# Reading a minibinder's interface with a Bacteroides protein

The target is a DUF5004 domain-containing protein from an unclassified Bacteroides, and the sequence used may be just one domain of it.

Target sequence: MKTIKYISLLLIAILGLSSCQDDDYEVGTPFNKVEGVMGDWSVKSVLLMNEAGEQMDITSYFDFATFKINFKDDNTFEVTGNAPDFIGMATGTWSLDDAEAPMTVLLKNGDAKSQFGLVAPPRKGTNLKIKYVRMVGDEAIATYIYELSQN

The site lies mainly on strands, with some loop and helix. The binder is a helical minibinder of 85 residues that begins with no reliably modelled pose.

Starting design: MKKDKDEKELKKFAKEFRKYIKKFEELLKNISKDDKEKQEKLMPIALRYVFALEQEADKENDEEFDKVLEEFINLIFRLKKKFKQ

Structure prediction before any mutation:
């Protein structure tokens, strides 16, 4: 009940400000997105989603629990355990596509490059939700959603 | 040498894999809705094929392979739906 009240007030305020010509005005949210990605993460759950948006929890079918990834404040990262193939490397550097409104985490080690999506703006103190999307043309035929929790 | 085998071999593989999809659909018709043990054994096997196909699709980057992967993923969701309902 209280959460619904606060959401309604937020929507009214957003509509009032967002209706202005300058929709970018809301970019200055107070929380730091880089700090939301930083940390030592392990897998809490993995969902497979099809093109129709149906979801299946696949966490128990594979050994995801050994996968760990640490995003450090010096912009390096380290992976241990059974990492998903889309990570593509065990160490390297990480960055966000946009510091204020990130949608993609970029990984690099020399010539090796990979990327994966963020499900929501990353926020310190919350679980990190990342996604890997398999595209055929413009269609997302499968999405793997990893919910990560701090160690 | 590996570059000449690209499109034709991938299309042959995709056609063969669609035959396995059809076999999976036929197995689904033969499994009783009440046989939970067979249903539970089939699901992990099917998901292992999805991950194997994901790895091949990443290597080949071929539209036909991606279509076969999509067909198989949708089959797995139909399997889950029919066996739970």
């Amino acid at each position: 009940m209280k959460t619904i009240k606060y959401i309604s007030l937020l929507l009214i305020a957003i509509l009032g400000l967002s209706s202005c010509q300058d929709d970018d005005y809301e970019v200055g949210t107070p929380f730091n997105k880089v700090e939301g990605v930083m940390g030592d993460w392990s897998v809490k759950s993995v969902l497979l989603m099809n093109e129709a948006g149906e979801q299946m929890d696949i966490t128990s079918y594979f050994d995801f629990a050994t996968f760990k990834i640490n995003f450090k404040d010096d912009n390096t990262f380290e992976v241990t355990g059974n990492a998903p193939d889309f990570i593509g490397m065990a160490t390297g550097t990480w960055s966000l596509d946009d510091a204020e409104a990130p949608m993609t985490v970029l990984l690099k080690n020399g010539d090796a490059k990979s990327q994966f999506g963020l499900v929501a703006p990353p926020r310190k103190g919350t679980n990190l939700k990342i996604k890997y999307v398999r595209m055929v043309g413009d269609e997302a035929i499968a999405t793997y959603i990893y919910e990560l929790s701090q160690n | 040498m590996k570059k000449d085998k690209d499109e034709k071999e991938l299309k042959k593989f995709a056609k063969e894999f669609r035959k396995y999809i059809k076999k999976f659909e036929e197995l689904l018709k033969n499994i009783s809705k009440d046989d939970k043990e067979k249903q539970e054994k089939l699901m992990p096997i099917a998901l292992r094929y999805v991950f194997a196909l994901e790895q091949e699709a990443d290597k080949e980057n071929d539209e036909e392979f991606d279509k076969v992967l999509e067909e198989f993923i949708n089959l797995i969701f139909r399997l889950k739906k029919k066996f739970k309902q």

All structures and binding effects here are model predictions, and experiments might show otherwise. Each design edits the baseline, meaning the best design so far. Edits always refer to binder residues.

## Helices 2 and 3 across the site

Is this binder improved by E70K, in helix 3? It appears so, with a large predicted gain. The binder now settles into a pose where K70 forms a salt bridge with target E139 and rests against target E51 and I141. A glutamate would probably be repelled by these acidic neighbours, whereas lysine complements them. E70K enters the baseline.

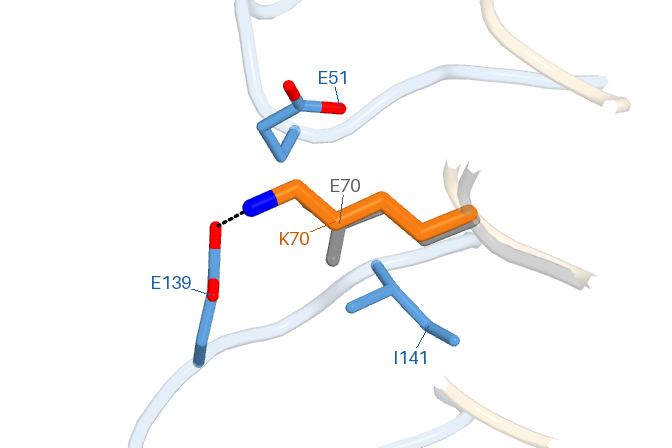
E70K beside target E51, E139 and I141, with the old side chain gray, the new one orange and target residues blue. The close-ups each come from a single predicted structure, whose polar contacts are dashed; a bond that most other predictions lack is treated as absent in the text.

True or false: the variant with P44F in helix 2 and K81R in helix 3 binds less tightly than the baseline. False; it is predicted to bind more tightly. Position 44 still touches target Y61, and position 81 still pairs with target E54. Binder E40 also reaches Y61, while binder N74 loses its hydrogen bonds. Phenylalanine offers a broader face than proline and suits a helix better, but neither edit is tested alone. Both are carried forward.

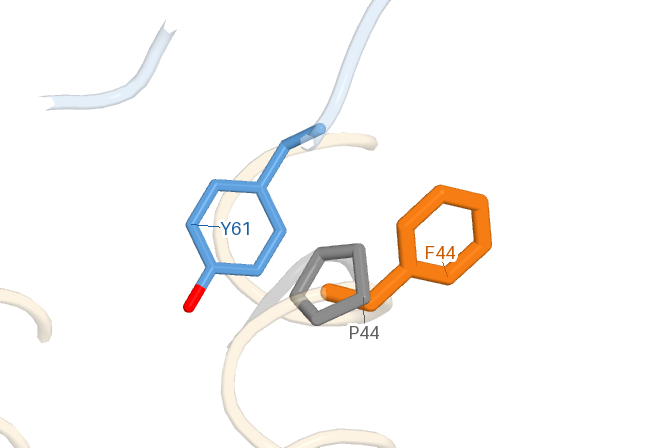
P44F next to target Y61.

If we introduced A57D in helix 2, should we expect the binder to improve? No, expect a decline. A57 grazes target R134, but the aspartate finds no lasting partner. R134 gains a salt bridge with binder D66 while losing one with binder D58 and a backbone hydrogen bond with binder E54. The extra acid seems to disturb existing pairings.

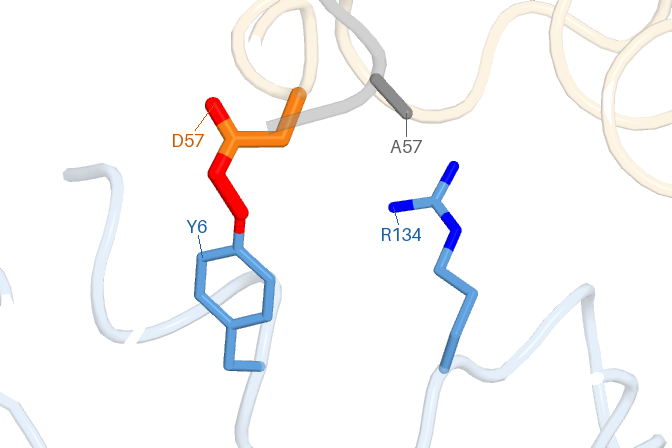
A57D with target Y6 and R134.

Hypothetically, would E54W in helix 2 with L69F in helix 3 make binding worse or better? Much worse, by prediction. Binder E54 makes a salt bridge with target R134 and a hydrogen bond with target Y144; tryptophan touches both but keeps neither bond. F69 retains the leucine's contacts with target R134 and I141, so the lost polar bonds are the likelier cause.

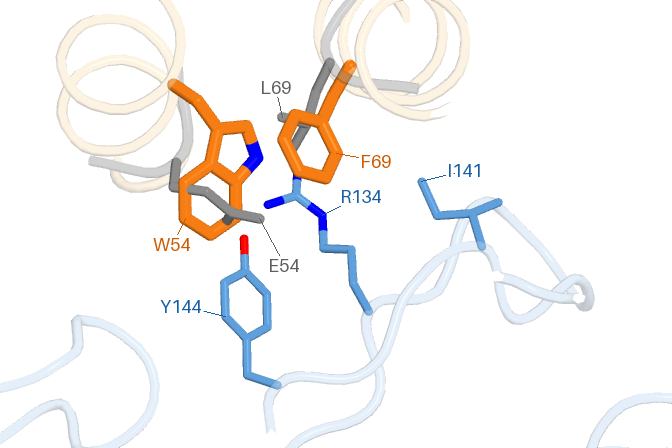
E54W and L69F near target R134, I141 and Y144, with the old binder laid onto the new pose.

Is the binder improved by M43E and E54K, both in helix 2? It appears not; predicted binding worsens sharply, and no dependable pose remains. M43 had lain against target M56 and Y61, an unpromising place for a charge, and K54 would bring a positive charge toward target R134. Either could be responsible.

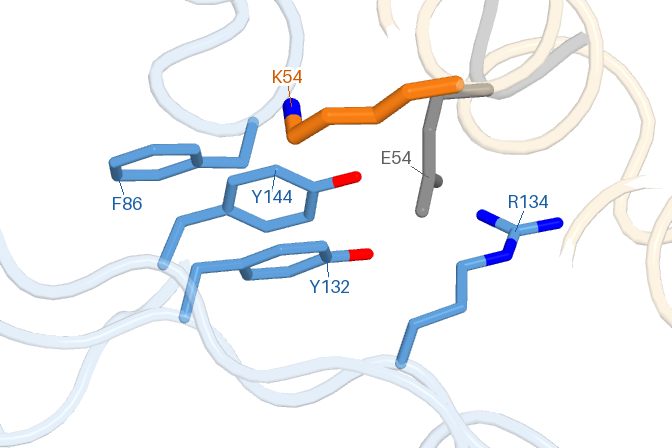
E54K with target F86, Y132, R134 and Y144.

True or false: the variant with R48H and F51A, in helix 2, binds less tightly than the baseline. False; the model favors it. Both smaller residues still touch target F62, although position 51 gives up target F64. Less bulk may let the helix sit more comfortably, but the contacts do not explain the gain. Both edits join the baseline.

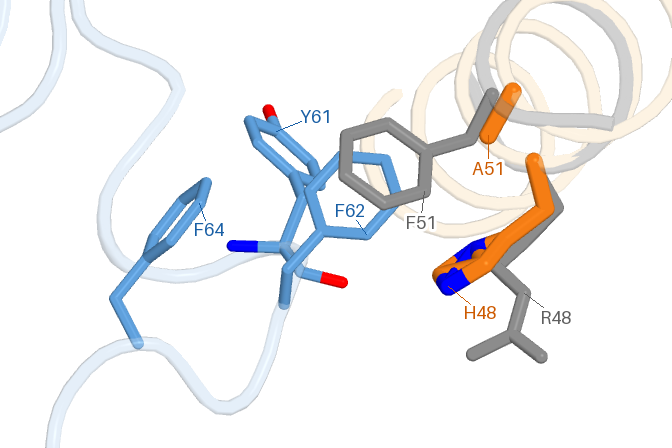
R48H and F51A facing target Y61, F62 and F64.

## Helix 3's far end and the neighbouring face of helix 2

If we introduced I76M and R81E in helix 3, should we expect improvement? No, expect weaker binding. I76 sits against target M56, which the methionine only brushes. R81's salt bridge with target E54 becomes an encounter between like charges. The pose shifts, and binder K80 also loses its bridge to that glutamate. Repulsion and looser packing may both contribute.

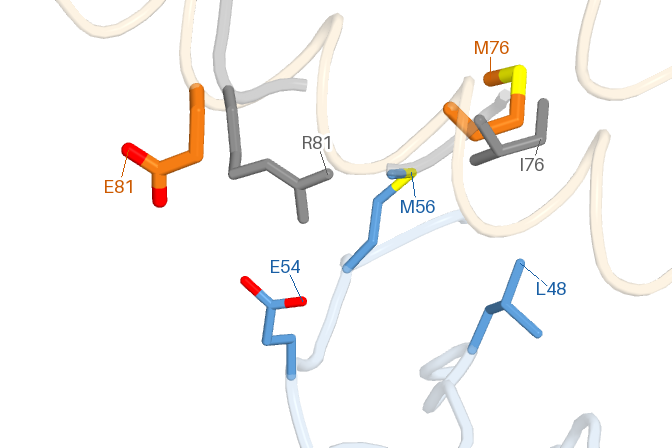
I76M and R81E near target L48, E54 and M56.

Hypothetically, would F44M with R81K make this binder worse or better? Worse, the model predicts. M44 still meets target Y61 and K81 still pairs with target E54, though K80's bridge disappears. Together with the earlier gain, this suggests that phenylalanine at 44, arginine at 81, or both offer something that similar contacts alone do not.

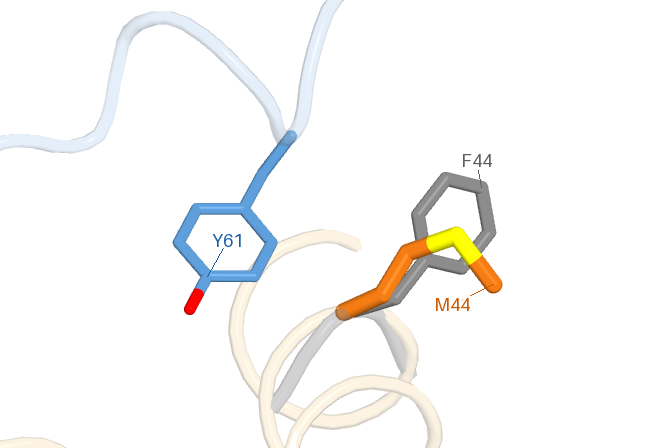
F44M beside target Y61, with the old binder laid onto the new pose.

Is the binder improved by L69M and F77M, in helix 3? It appears not; computed binding worsens. M69 keeps target R134 but loses I141, and K80's bridge again goes. M77 covers the same target stretch as F77, namely L48 to N50 and E54 to M56. A flexible chain may fill that surface less well than a flat ring, though either edit could carry the cost.

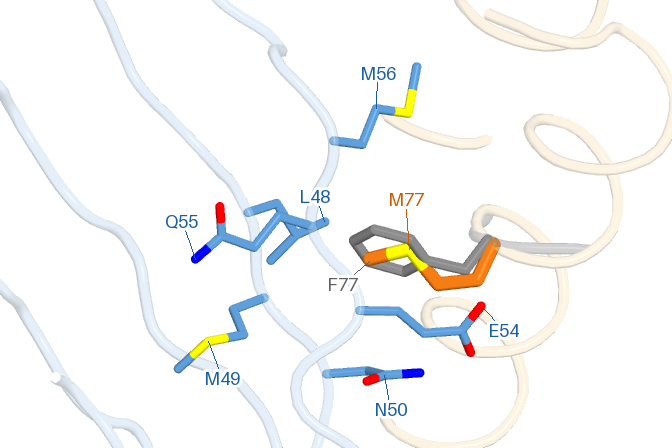
F77M against target L48 to N50 and E54 to M56, with the old binder laid onto the new pose.

True or false: the V50P variant, edited in helix 2, binds less tightly than the baseline. True, and the predicted loss is large. V50 only skims target Y144, yet with proline there, binder E54 loses its salt bridge to target R134 and its hydrogen bond to Y144. Proline cannot donate a backbone hydrogen bond, so it probably distorts the helix a turn before that glutamate.

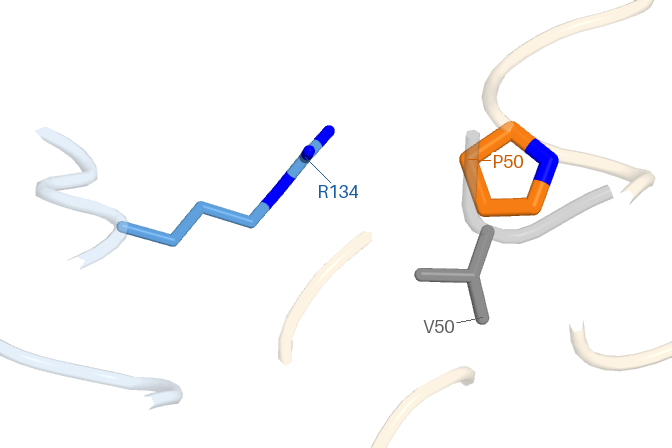
V50P and target R134, with the old binder laid onto the new pose.

If we introduced A46V in helix 2 and K80H in helix 3, should we expect improvement? Yes, improvement is expected. Neither residue at 46 steadily touches the target. H80 keeps the lysine's contact with target M56 but drops its bridge to target E54, so that bridge appears dispensable. Binder I76 now reaches target L48, and R81 lies against target E54, hinting at a snugger fit. Both edits are kept, with the credit undivided.

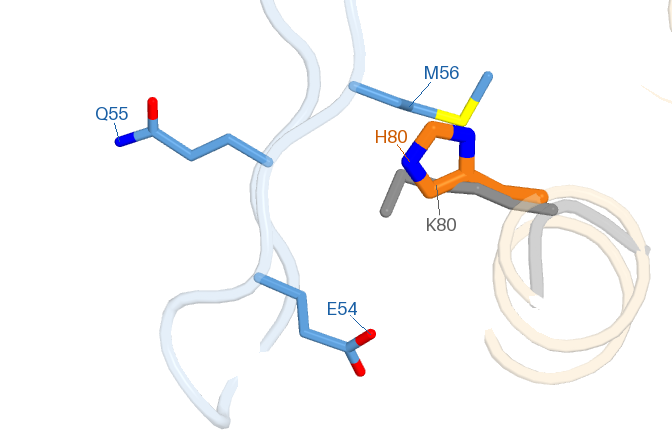
K80H near target E54, Q55 and M56.

## The aromatic patch and the strand around target V136

Hypothetically, would M43L make binding worse or better? Neither, as far as the model can tell. Leucine keeps target Y61 but lets go of M56, and binder Q55 loses a hydrogen bond to target D85. A similarly sized hydrophobic residue seems sufficient, and the baseline keeps M43.

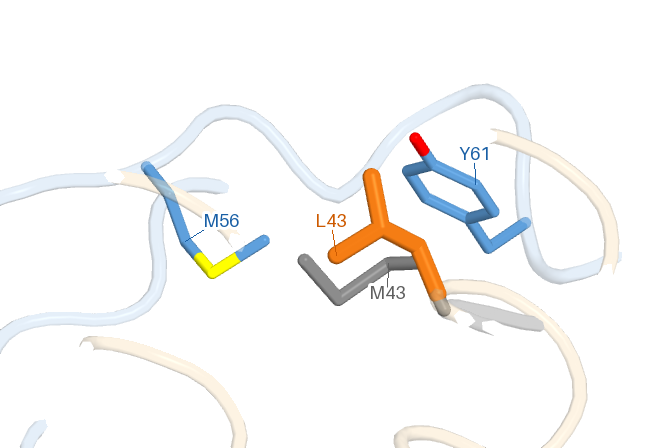
M43L with target M56 and Y61.

Is the binder improved by M43L together with D66E in helix 3? It appears not; predicted binding hardly changes. L43 again touches only target Y61, and E66 leans on target V136 as D66 does. Both swaps preserve the side chain's character, which may explain the tolerance. Neither is adopted.

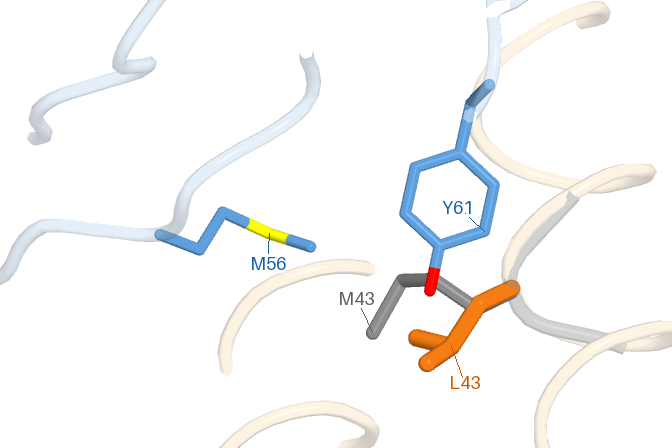
M43L beside target M56 and Y61, with the old binder laid onto the new pose.

True or false: the variant with L47Q in helix 2 and K70M binds less tightly than the baseline. True, far less tightly in the prediction. L47 nestles among target I58, Y61 and F62, whereas glutamine holds no steady contact. M70 cannot form the salt bridge to target E139 and, in a different pose, meets target L9. A hydrophobic anchor and a charge pair vanish together.

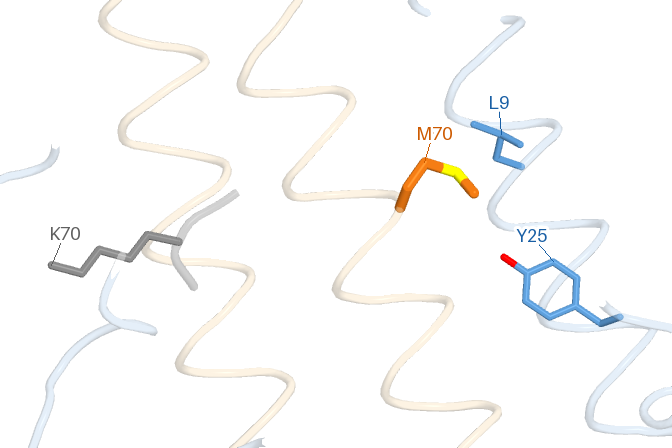
K70M with target L9 and Y25, with the old binder laid onto the new pose.

If we introduced M43L and L47Q, should we expect improvement? No, expect a steep decline. The model no longer places the binder with confidence. Because M43L alone is tolerated, suspicion falls on L47Q, whose polar amide is likely a poor match for the greasy patch of target I58, Y61 and F62.

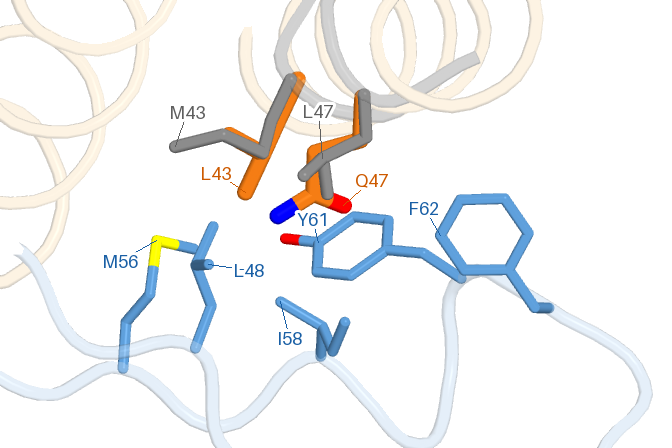
L47Q and M43L near target M56, I58, Y61 and F62, with the variant laid onto the earlier design's pose.

Hypothetically, would A57W with L69Y make binding worse or better? Neither, by prediction. W57 spreads over target R134, M135 and V136, and Y69 adds target A142 to the leucine's contacts, but binder D58 loses its bridge to R134. Gains and losses may cancel. There is evidently room for rings here, though the baseline stays unchanged.

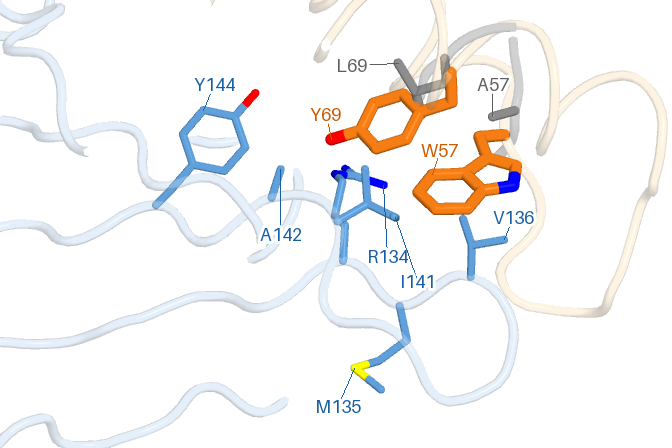
L69Y and A57W along target R134 to V136, I141, A142 and Y144.

Is the binder improved by D66E alone? It appears not; modelled binding stays about level. Either acid touches target V136, so the extra length seems to add nothing useful, and D66 remains.

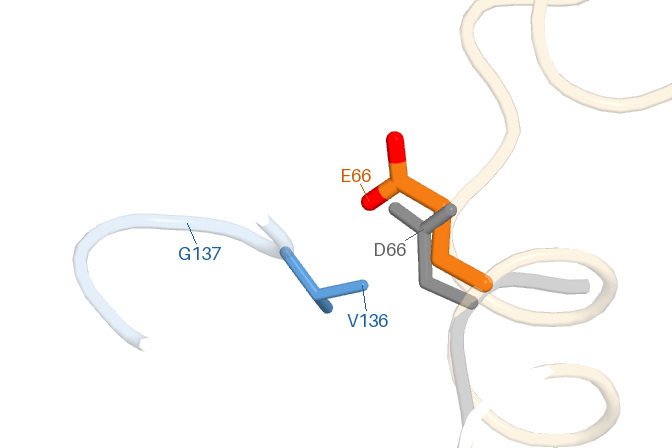
D66E beside target V136 and G137.

## Both sides of target M56

True or false: the variant with M43V and F77L binds less tightly than the baseline. True; the predicted drop is large. V43 keeps target Y61 but loses M56. L77 retains target N50, Q55 and M56 while losing L48, M49 and E54. Binder D58 also ends up near the like-charged target D85. Shrinking both side chains probably leaves this surface underfilled.

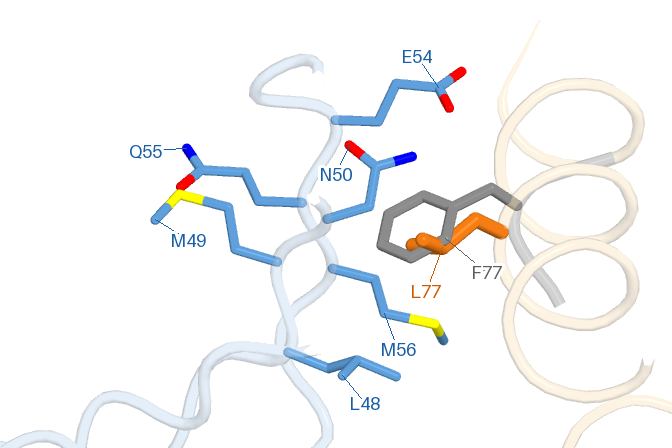
F77L over target L48 to N50 and E54 to M56.

If we introduced M43Q and F77W, should we expect improvement? No, expect a decline. Q43 touches target Y61 without M56, while W77 reaches the same residues as F77. Binder E40, L69 and I73 lose contacts, and D58 again nears target D85. The larger ring or the more polar residue at 43 may unsettle the fit.

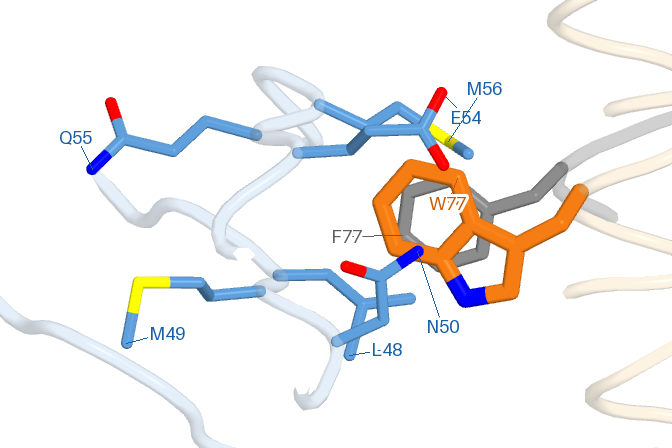
F77W over target L48 to N50 and E54 to M56.

## What this target wants

The best design overall carries P44F, A46V, R48H, F51A, E70K, K80H and K81R. It is predicted to bind far better than the starting design, with a confidently modelled interface.

Final design: MKKDKDEKELKKFAKEFRKYIKKFEELLKNISKDDKEKQEKLMFIVLHYVAALEQEADKENDEEFDKVLKEFINLIFRLHRKFKQ

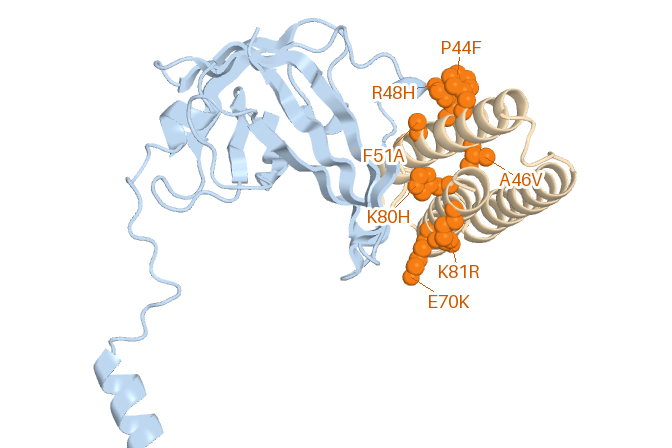
The final complex, with the target pale blue, the binder pale orange and side chains that differ from the start as orange spheres.

The predictions favor hydrophobic coverage framed by complementary charges. On helix 2, they favor leucine at 47 against target I58, Y61 and F62, supported by methionine or leucine at 43 and phenylalanine at 44, with the smaller H48 and A51 beside F62. On helix 3, they favor phenylalanine at 77 across the target strands around L48 and M56, flanked by I76 and H80.

Among charges, they favor lysine at 70 for target E139, the clearest single gain, along with arginine at 81 for target E54 and glutamate at binder position 54 for target R134 and Y144. Position 66 accepts either acid.

They disfavor proline at 50, aspartate at 57 and a polar residue at 47. With less certainty, since these edits come in pairs, they also disfavor replacing binder E54 or F77, or placing an acid at 81.